User: The target is a DUF892 family protein. What is its binding site like?

Target sequence: MKLSEHKDLKTAITELPVKEKDKLLLRLVAKDKVLTEHLHYKLLEDETDLEDRKERIKADVEEQILELKKLNAKEALVKVRKMITSVNHFYKVTKDPVGEVELKLFILNAIPFDYKKSIFGYRDFMMLFSIFYLKTVAVTINKFKKLHEDLQFDLSEDLNNLLDKIYSSKLAGAAEASNLPKEIS

Starting minibinder: SKERDEALLKLHEERAKEDKKIGKKEAKELGGSAKLLDLDDRSLEAQGNFAKAVLGSDTSLDEDADKAKKELLRVDDETEKAEAEAAS

Co-folded model of the target and the binder:
Amino acid sequence: MKLSEHKDLKTAITELPVKEKDKLLLRLVAKDKVLTEHLHYKLLEDETDLEDRKERIKADVEEQILELKKLNAKEALVKVRKMITSVNHFYKVTKDPVGEVELKLFILNAIPFDYKKSIFGYRDFMMLFSIFYLKTVAVTINKFKKLHEDLQFDLSEDLNNLLDKIYSSKLAGAAEASNLPKEIS
Amino acid sequence: SKERDEALLKLHEERAKEDKKIGKKEAKELGGSAKLLDLDDRSLEAQGNFAKAVLGSDTSLDEDADKAKKELLRVDDETEKAEAEAAS
């Protein structure tokens, strides 16, 4: 059932007394942690808090990158997915598309590609890691291209550095096969 | 793009064919049990499901990809335990 398809229900909700609307609203918000944090951001936070959110993510990533070098590809894939999840959560809360691209470029530039071999080497998760990594790069490029031109210019060095890193690495073959850009002009 | 996603999926499928050959060889070296052969097949299926879910996603991180990841990790853990037991 979609609320947009039920005009009589929308009207009934709209006509509730103000106190009953307040109670219903707070009850619904309390059930959804992302919505709660989004409203806290929107109603109570300022530009300083936005920068603090970005810096906390960058600091956590830097700490996690030190540990990645000790891992095999399976373990690294799990941690890298968690890092990207934190940026997706950042976007759901702040709705800041520039910050999302900035943070994804930061993470993707920081991630190394050399991991320890597993005990059973034929189940090398490096191909699955590469697929996730390169898909995430492609999604980030698409979001970058939707930004205003001035913002694209500000982030273009980070994106071109990322593409240079990929094409000078063991991921270059997969990147080439998938027709990933070698640079953004 | 859909073309990029298809190319990456093809690379996974080529690797999976090689992994299947290696997995059969290793299972035979560990005694060739039906359990090991079944786990190897389930591992390859879980890998394919994960790759498809990631490549089918707008964000690389949707609910289907996360479910596929959880299943992949579960099957891999079960396979590693079974291989360690067979090798002892």
């Amino acid at each position: 059932m979609k609320l947009s398809e039920h005009k009589d229900l929308k009207t009934a909700i709209t006509e509730l007394p103000v106190k009953e609307k307040d109670k219903l609203l707070l009850r619904l918000v309390a059930k959804d942690k992302v919505l709660t944090e989004h409203l806290h951001y929107k109603l109570l936070e300022d530009e300083t808090d936005l920068e603090d959110r970005k810096e906390r993510i960058k600091a956590d990533v830097e700490e996690q990158i030190l540990e990645l070098k000790k891992l095999n590809a399976k373990e690294a894939l799990v941690k890298v997915r968690k890092m990207i999840t934190s940026v997706n959560h950042f976007y759901k809360v702040t709705k800041d598309p520039v910050g999302e691209v900035e943070l994804k470029l930061f993470i993707l530039n920081a991630i190394p590609f050399d991991y320890k071999k597993s005990i059973f080497g034929y189940r090398d998760f490096m191909m699955l890691f590469s697929i996730f990594y390169l898909k995430t790069v492609a999604v980030t490029i698409n979001k970058f291209k939707k930004l205003h031109e001035d913002l694209q210019f500000d982030l273009s060095e980070d994106l071109n550095n990322l593409l240079d890193k990929i094409y000078s690495s063991k991921l270059a073959g997969a990147a080439e096969a998938s027709n990933l850009p070698k640079e953004i002009s | 793009s859909k073309e990029r996603d298809e190319a990456l999926l093809k690379l996974h499928e080529e690797r999976a064919k090689e992994d299947k050959k290696i997995g059969k060889k290793e299972a035979k070296e560990l005694g060739g049990s039906a359990k090991l052969l079944d786990l190897d097949d389930r591992s390859l299926e879980a890998q394919g499901n994960f790759a498809k879910a990631v490549l089918g996603s707008d964000t690389s991180l949707d609910e289907d990809a996360d479910k596929a990841k959880k299943e992949l990790l579960r099957v891999d853990d079960e396979t590693e335990k079974a291989e360690a037991e067979a090798a002892s």

Model: The site is mostly helical, with hydrophobic side chains among the target's positively charged Lys74, Arg81 and Lys135, plus a loop carrying Phe120, Tyr122, Arg123 and Asp124. All structures and outcomes here are computed predictions, unverified by experiment.

User: Mutated residues will be the binder's, their contact partners the target's, and the parent is the best design so far. Leucine 55 rests against Ile131 and Lys135, with a backbone hydrogen bond to the latter. Verdict on leucine 55 to tyrosine?

Model: Strongly detrimental, as predicted. The candidate cannot be placed reliably on the target, so its contacts are unknown. The larger ring may not fit where leucine does. The starting design stays the parent.

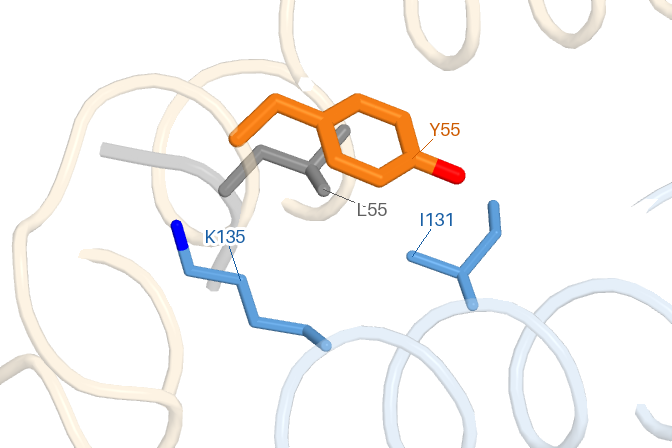
Leucine 55 to tyrosine, with the old side chain gray, the new one orange, and the target's Ile131 and Lys135 blue. Each close-up shows one of several predicted models, with close polar atoms joined by dashes; the text counts only contacts that most of the models share.

User: Loop serine 60 touches Phe132 and Lys135 and hydrogen-bonds to Thr136 and, through its backbone, Arg81. In helix 3, lysine 69 lies against Arg81. Is serine 60 to alanine with lysine 69 to phenylalanine harmful or helpful?

Model: Helpful in the prediction, and this becomes the parent. Ala60 keeps Phe132 and Lys135 without the hydrogen bonds, while Phe69 meets Leu77, Val78 and Arg81. Replacing charge repulsion with hydrophobic contact plausibly helps, though neither mutation is tested alone.

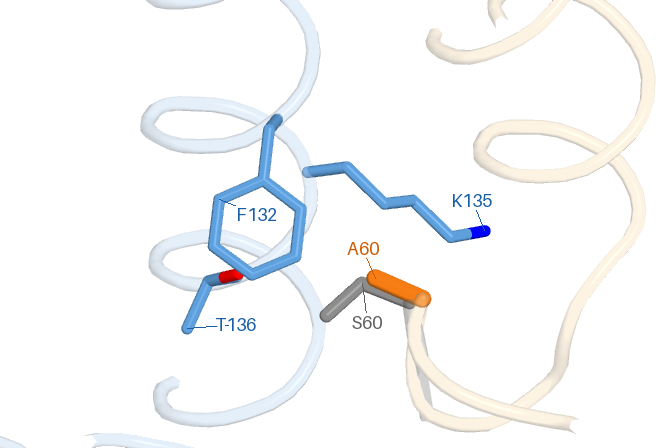
Serine 60 to alanine beside the target's Phe132, Lys135 and Thr136.

User: Glutamate 80 in helix 3 forms a salt bridge with Lys74 and touches Phe120. Does glutamate 80 to lysine send binding up, down or flat?

Model: Flat, as modelled, so the parent stands. Lys80 still touches Phe120 but now faces a like charge in Lys74, suggesting that this salt bridge contributes little.

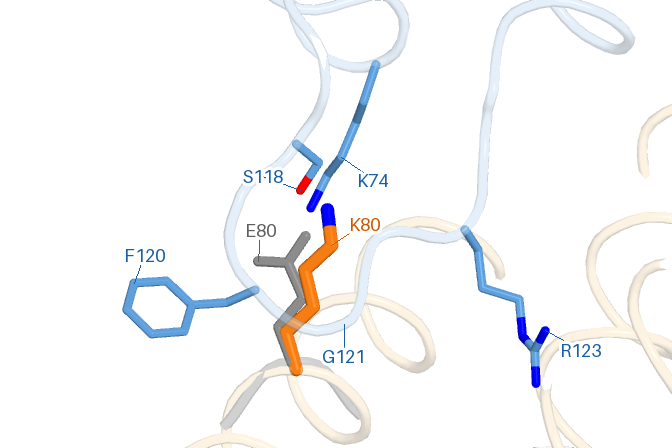
Glutamate 80 to lysine near the target's Lys74, Phe120 and Arg123.

User: Isoleucine 22 in helix 1 has no consistent partner in this parent, and leucine 72 in helix 3 touches Phe125. Verdict on isoleucine 22 to tryptophan with leucine 72 to valine?

Model: Predicted neutral, and neither is kept. Trp22 reaches Tyr122, Val72 retains Phe125, and the binder's Gln47 joins it there. Losses elsewhere, including the salt bridge from the binder's Asp77 to Lys74, may offset those gains.

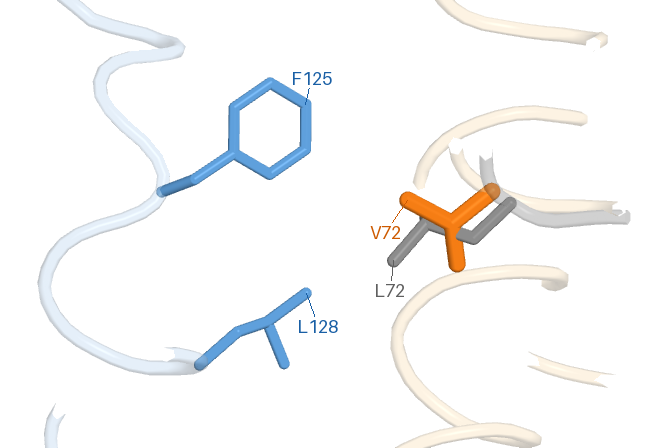
Leucine 72 to valine with the target's Phe125 and Leu128.

User: Valine 54 in helix 2 sits against Phe132 and Lys135. Is valine 54 to isoleucine harmful or helpful when paired with leucine 72 to glutamate, beside Phe125?

Model: Very harmful, by prediction, so the parent stays. Both new residues keep those partners, but the binder's Phe50 loses Leu77 and its Leu55 loses the hydrogen bond to Lys135. A charge against an aromatic face could be costly, as could crowding at position 54; the pairing leaves this unresolved.

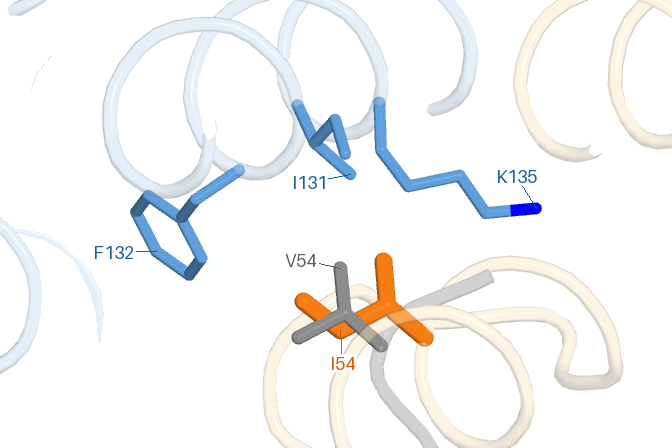
Valine 54 to isoleucine beside the target's Ile131, Phe132 and Lys135.

User: In the loop, serine 57 makes a backbone hydrogen bond to Lys135, and aspartate 58 grazes Val139. Up, down or flat for serine 57 to glutamate with aspartate 58 to asparagine?

Model: Computed binding is flat, and neither carries forward. Both contacts persist, although the binder's Leu55 loses its hydrogen bond. A backbone interaction probably depends little on the side chain at 57.

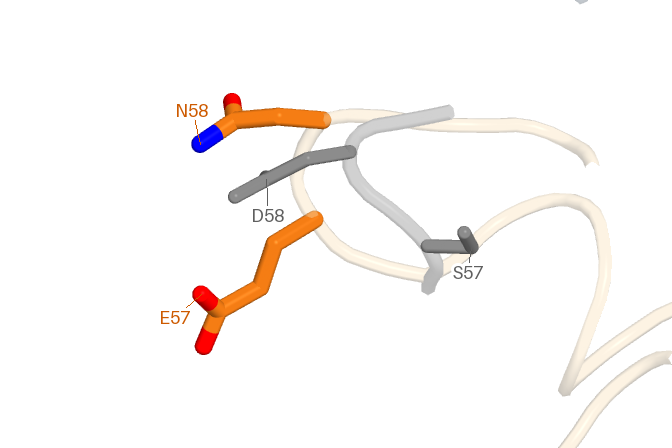
Serine 57 to glutamate and aspartate 58 to asparagine, with the old binder overlaid on the new pose.

User: Loop leucine 61 nestles among Arg81, Ile84, Thr85 and Phe132. Verdict on leucine 61 to phenylalanine?

Model: Neutral in the model, so leucine stays. The ring keeps only Arg81 and Phe132, while the binder's Thr59 gains Asn88 and its Ala60 gains Thr136. The loop seems to trade some contacts for others.

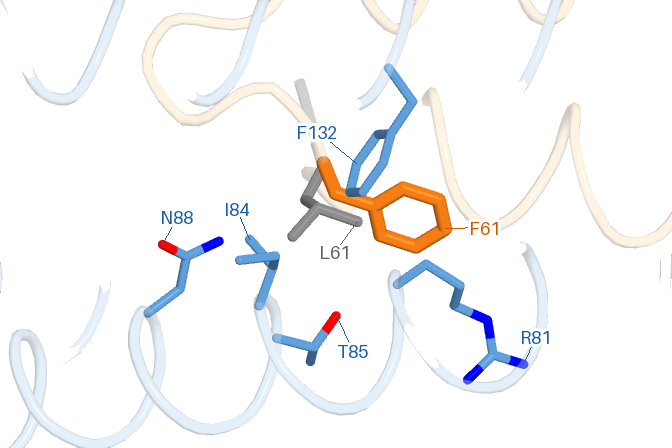
Leucine 61 to phenylalanine among the target's Arg81, Ile84, Thr85 and Phe132.

User: Phenylalanine 50 in helix 2 contacts Leu77, Arg81 and Leu128. Is phenylalanine 50 to tyrosine harmful or helpful?

Model: Neither; it is predicted to be roughly neutral and is not kept. Tyr50 holds only Leu128, but new contacts from the binder's Asp19 and Gln47 to Tyr122 may compensate.

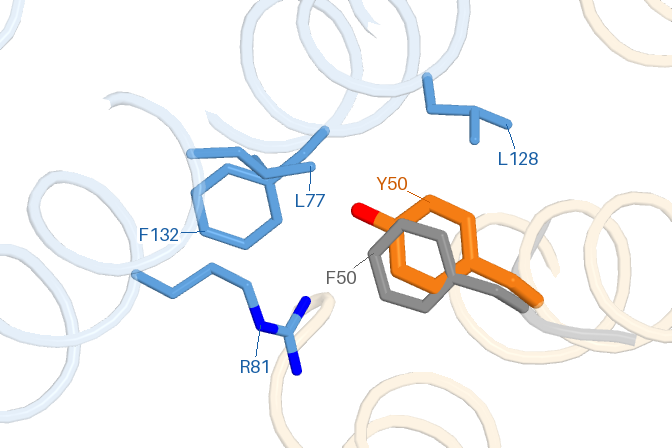
Phenylalanine 50 to tyrosine with the target's Leu77, Arg81, Leu128 and Phe132.

User: Alanine 65 in helix 3 only brushes Arg81. Up, down or flat for alanine 65 to glutamate?

Model: Flat is the prediction, leaving the parent unchanged. Glu65 forms a salt bridge with Arg81, while the binder's Ala60 loses Phe132. Arg81 already pairs with the binder's Asp66, so another acid may add little.

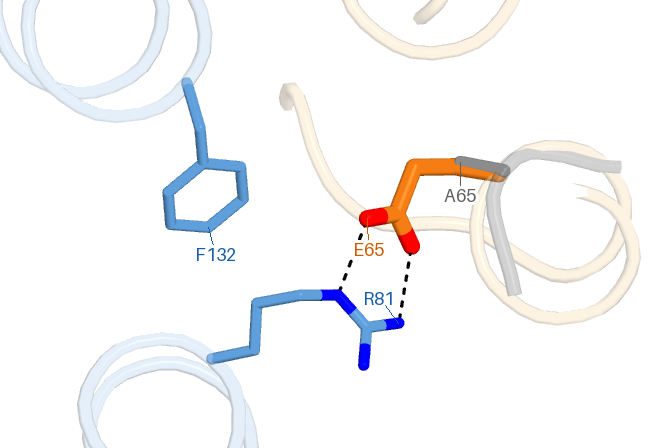
Alanine 65 to glutamate near the target's Arg81 and Phe132.

User: Leucine 73, on the same helix, touches Lys74 and Val78. Verdict on leucine 73 to valine?

Model: Neutral, as computed, and leucine remains. The shorter valine reaches Lys74 but not Val78, so that contact appears dispensable, perhaps because the binder's Phe69 also covers Val78.

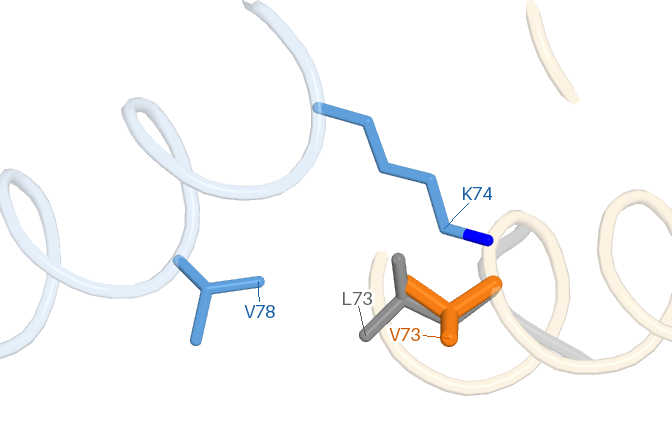
Leucine 73 to valine beside the target's Lys74 and Val78.

User: Arginine 4 in helix 1 leans on Ser178 and hydrogen-bonds to the backbone of Ser178 and Asn179. Is arginine 4 to methionine harmful or helpful?

Model: Helpful, the prediction says, and this candidate becomes the parent. Met4 gives up those hydrogen bonds and settles among Leu134, Ala138, Ser178 and Leu180. This largely nonpolar patch probably suits a flexible hydrophobic chain better than a charged one, which is costly to take out of water.

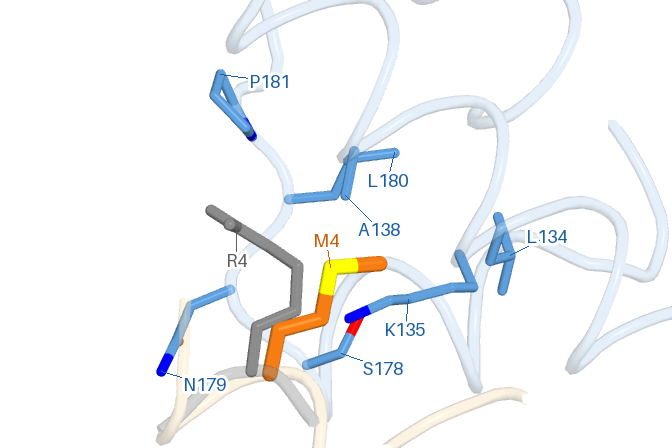
Arginine 4 to methionine among the target's Leu134, Ala138, Ser178, Asn179 and Leu180.

User: Also in helix 1, aspartate 5 forms a salt bridge with Lys135, and isoleucine 22 now touches Tyr122. Up, down or flat for aspartate 5 to isoleucine with isoleucine 22 to proline?

Model: Predicted binding goes down, and both are dropped. Neither new residue holds a lasting contact, and the binder's Ala7 and Leu8 lose Ser178 and Leu134, respectively. The missing salt bridge, proline's tendency to disrupt helices, or both could be responsible.

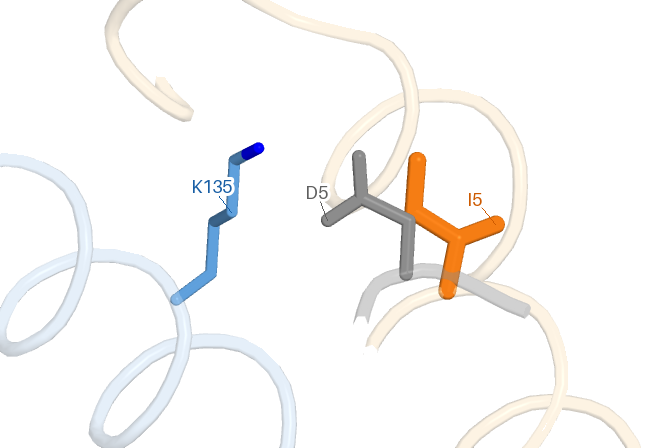
Aspartate 5 to isoleucine beside the target's Lys135.

User: Alanine 51 in helix 2 just reaches Leu128 and Ile131. Verdict on alanine 51 to leucine?

Model: Detrimental in the model, so alanine stays. Leu51 makes fuller contact with both, but the binder's His12 loses Ile131, its Ala60 loses Lys135, and its Asp40 loses a hydrogen bond to Tyr122. Added bulk may displace neighbours that already fit closely.

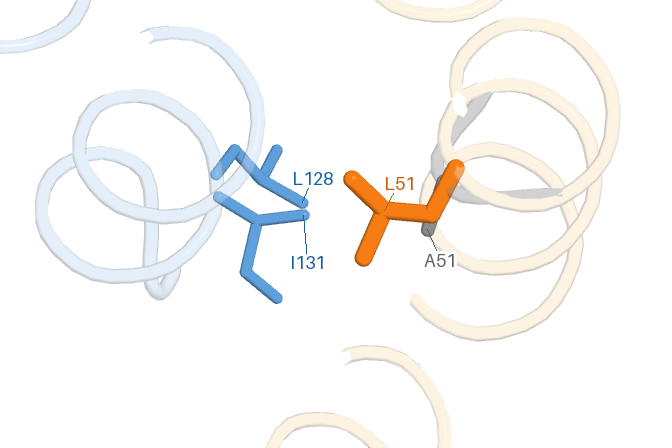
Alanine 51 to leucine with the target's Leu128 and Ile131.

User: Phenylalanine 69 covers Leu77, Val78 and Arg81. Is phenylalanine 69 to tryptophan harmful or helpful?

Model: Neither, by prediction, and the parent stands. Trp69 keeps those partners and adds Phe125, while the binder's Leu73 loses Val78. Either aromatic ring seems adequate for this patch.

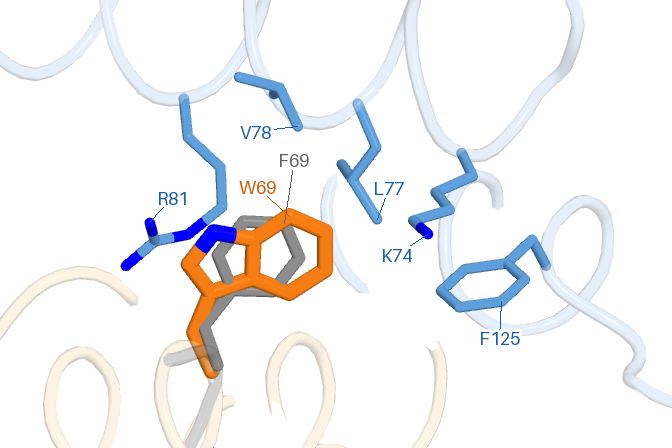
Phenylalanine 69 to tryptophan among the target's Leu77, Val78, Arg81 and Phe125.

User: Aspartate 19 in helix 1 skims Tyr122, while aspartate 40 in helix 2 touches and hydrogen-bonds to it. Up, down or flat for aspartate 19 to asparagine with aspartate 40 to valine?

Model: Up, as predicted, and both enter the parent. Asn19 and Val40 lie against Tyr122, Asn19 hydrogen-bonds to Asp124, and the binder's Arg15 gains a salt bridge with Asp124. Removing negative charge near that aspartate and giving the tyrosine a nonpolar neighbour could each help, but their shares cannot be separated.

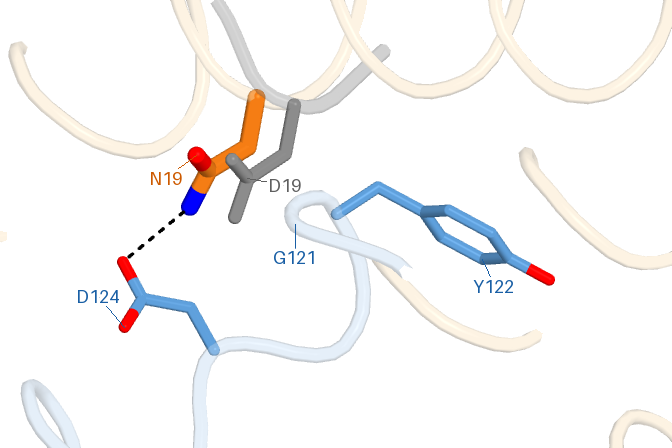
Aspartate 19 to asparagine near the target's Gly121, Tyr122 and Asp124.

User: Methionine 4 occupies the patch around Leu134. Glutamate 83 in helix 3 touches Phe120, hydrogen-bonds to Tyr122 and pairs with Arg123. Verdict on methionine 4 to phenylalanine with glutamate 83 to arginine?

Model: Neutral, as modelled, and neither is adopted. Phe4 keeps the patch and adds Lys135, while Arg83 retains only Phe120. The binder's Glu80 picks up a salt bridge with Arg123, possibly cushioning the loss.

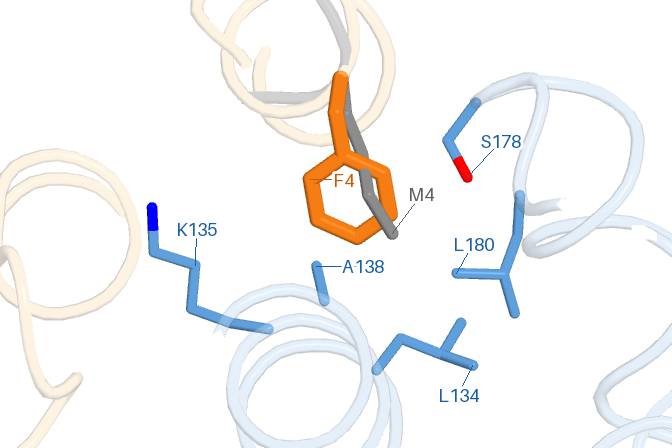
Methionine 4 to phenylalanine among the target's Leu134, Lys135, Ala138, Ser178 and Leu180.

User: Leucine 61 still contacts Arg81, Ile84, Thr85 and Phe132. Up, down or flat for leucine 61 to isoleucine?

Model: Expected binding is flat, so leucine remains. Isoleucine keeps all the same partners, probably because it matches leucine in size and hydrophobicity.

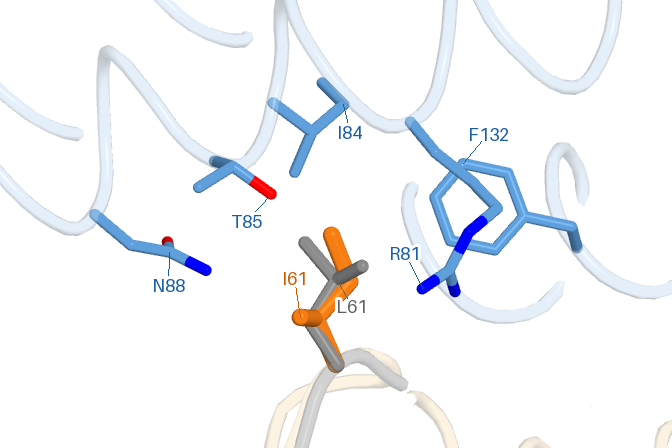
Leucine 61 to isoleucine with the target's Arg81, Ile84, Thr85 and Phe132.

User: In helix 1, glutamate 26 and leucine 30 touch Phe120, and the glutamate hydrogen-bonds to the backbone of Gly121. Is glutamate 26 to histidine with leucine 30 to isoleucine harmful or helpful?

Model: Neither; the prediction is about level, and the parent stays. His26 keeps Phe120 without the hydrogen bond, and Ile30 has no consistent partner. The binder's Ile22 shifts from Gly121 to Phe120 and Tyr122, which may make up the difference.

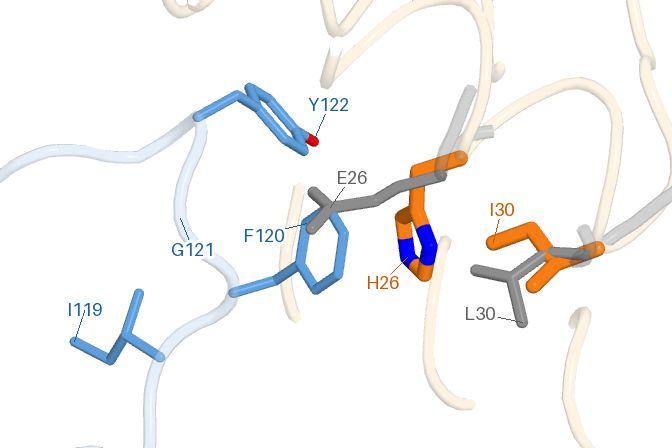
Glutamate 26 to histidine and leucine 30 to isoleucine beside the target's Ile119, Phe120, Gly121 and Tyr122.

User: Which candidate ranks best overall?

Model: The one combining arginine 4 to methionine, aspartate 19 to asparagine, aspartate 40 to valine, serine 60 to alanine and lysine 69 to phenylalanine. It ranks far above the start, with a confidently predicted interface.

Its sequence: SKEMDEALLKLHEERAKENKKIGKKEAKELGGSAKLLDLVDRSLEAQGNFAKAVLGSDTALDEDADKAFKELLRVDDETEKAEAEAAS

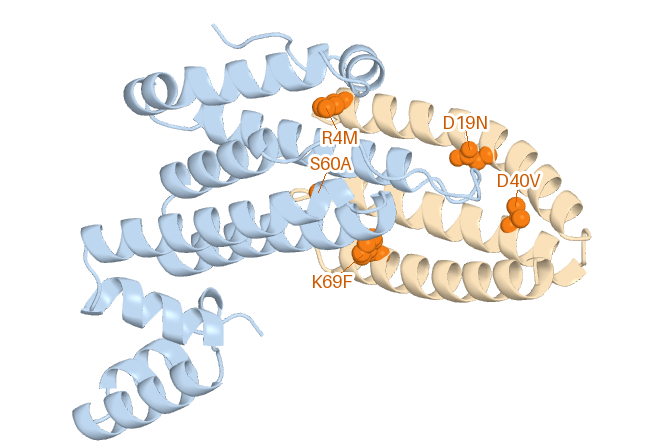
The whole final complex, with the target pale blue, the binder pale orange, and side chains that differ from the start as orange spheres.

User: What does this target want from a binder?

Model: The predictions favor hydrophobic side chains against its helices: methionine at binder position 4 for the patch around Leu134 and Leu180, and an aromatic ring at 69 for Leu77, Val78 and Arg81, accompanied by alanine at 60. The binder's Phe50, Val54, Leu55 and Leu61 cover the middle of the site, with some freedom at 50 and 61.

At the target's loop, they favor asparagine at binder position 19 together with valine at 40. The binder's Asp5, Asp66 and Asp76 pair with the target's Lys135, Arg81 and Lys74, respectively, and its Arg15 with Asp124, although an extra salt bridge from position 65 brings no predicted gain.

They disfavor added bulk in the form of leucine at binder position 51 or tyrosine at 55. They also argue against isoleucine at 54 with glutamate at 72, and isoleucine at 5 with proline at 22, though that evidence applies to each pair as a whole.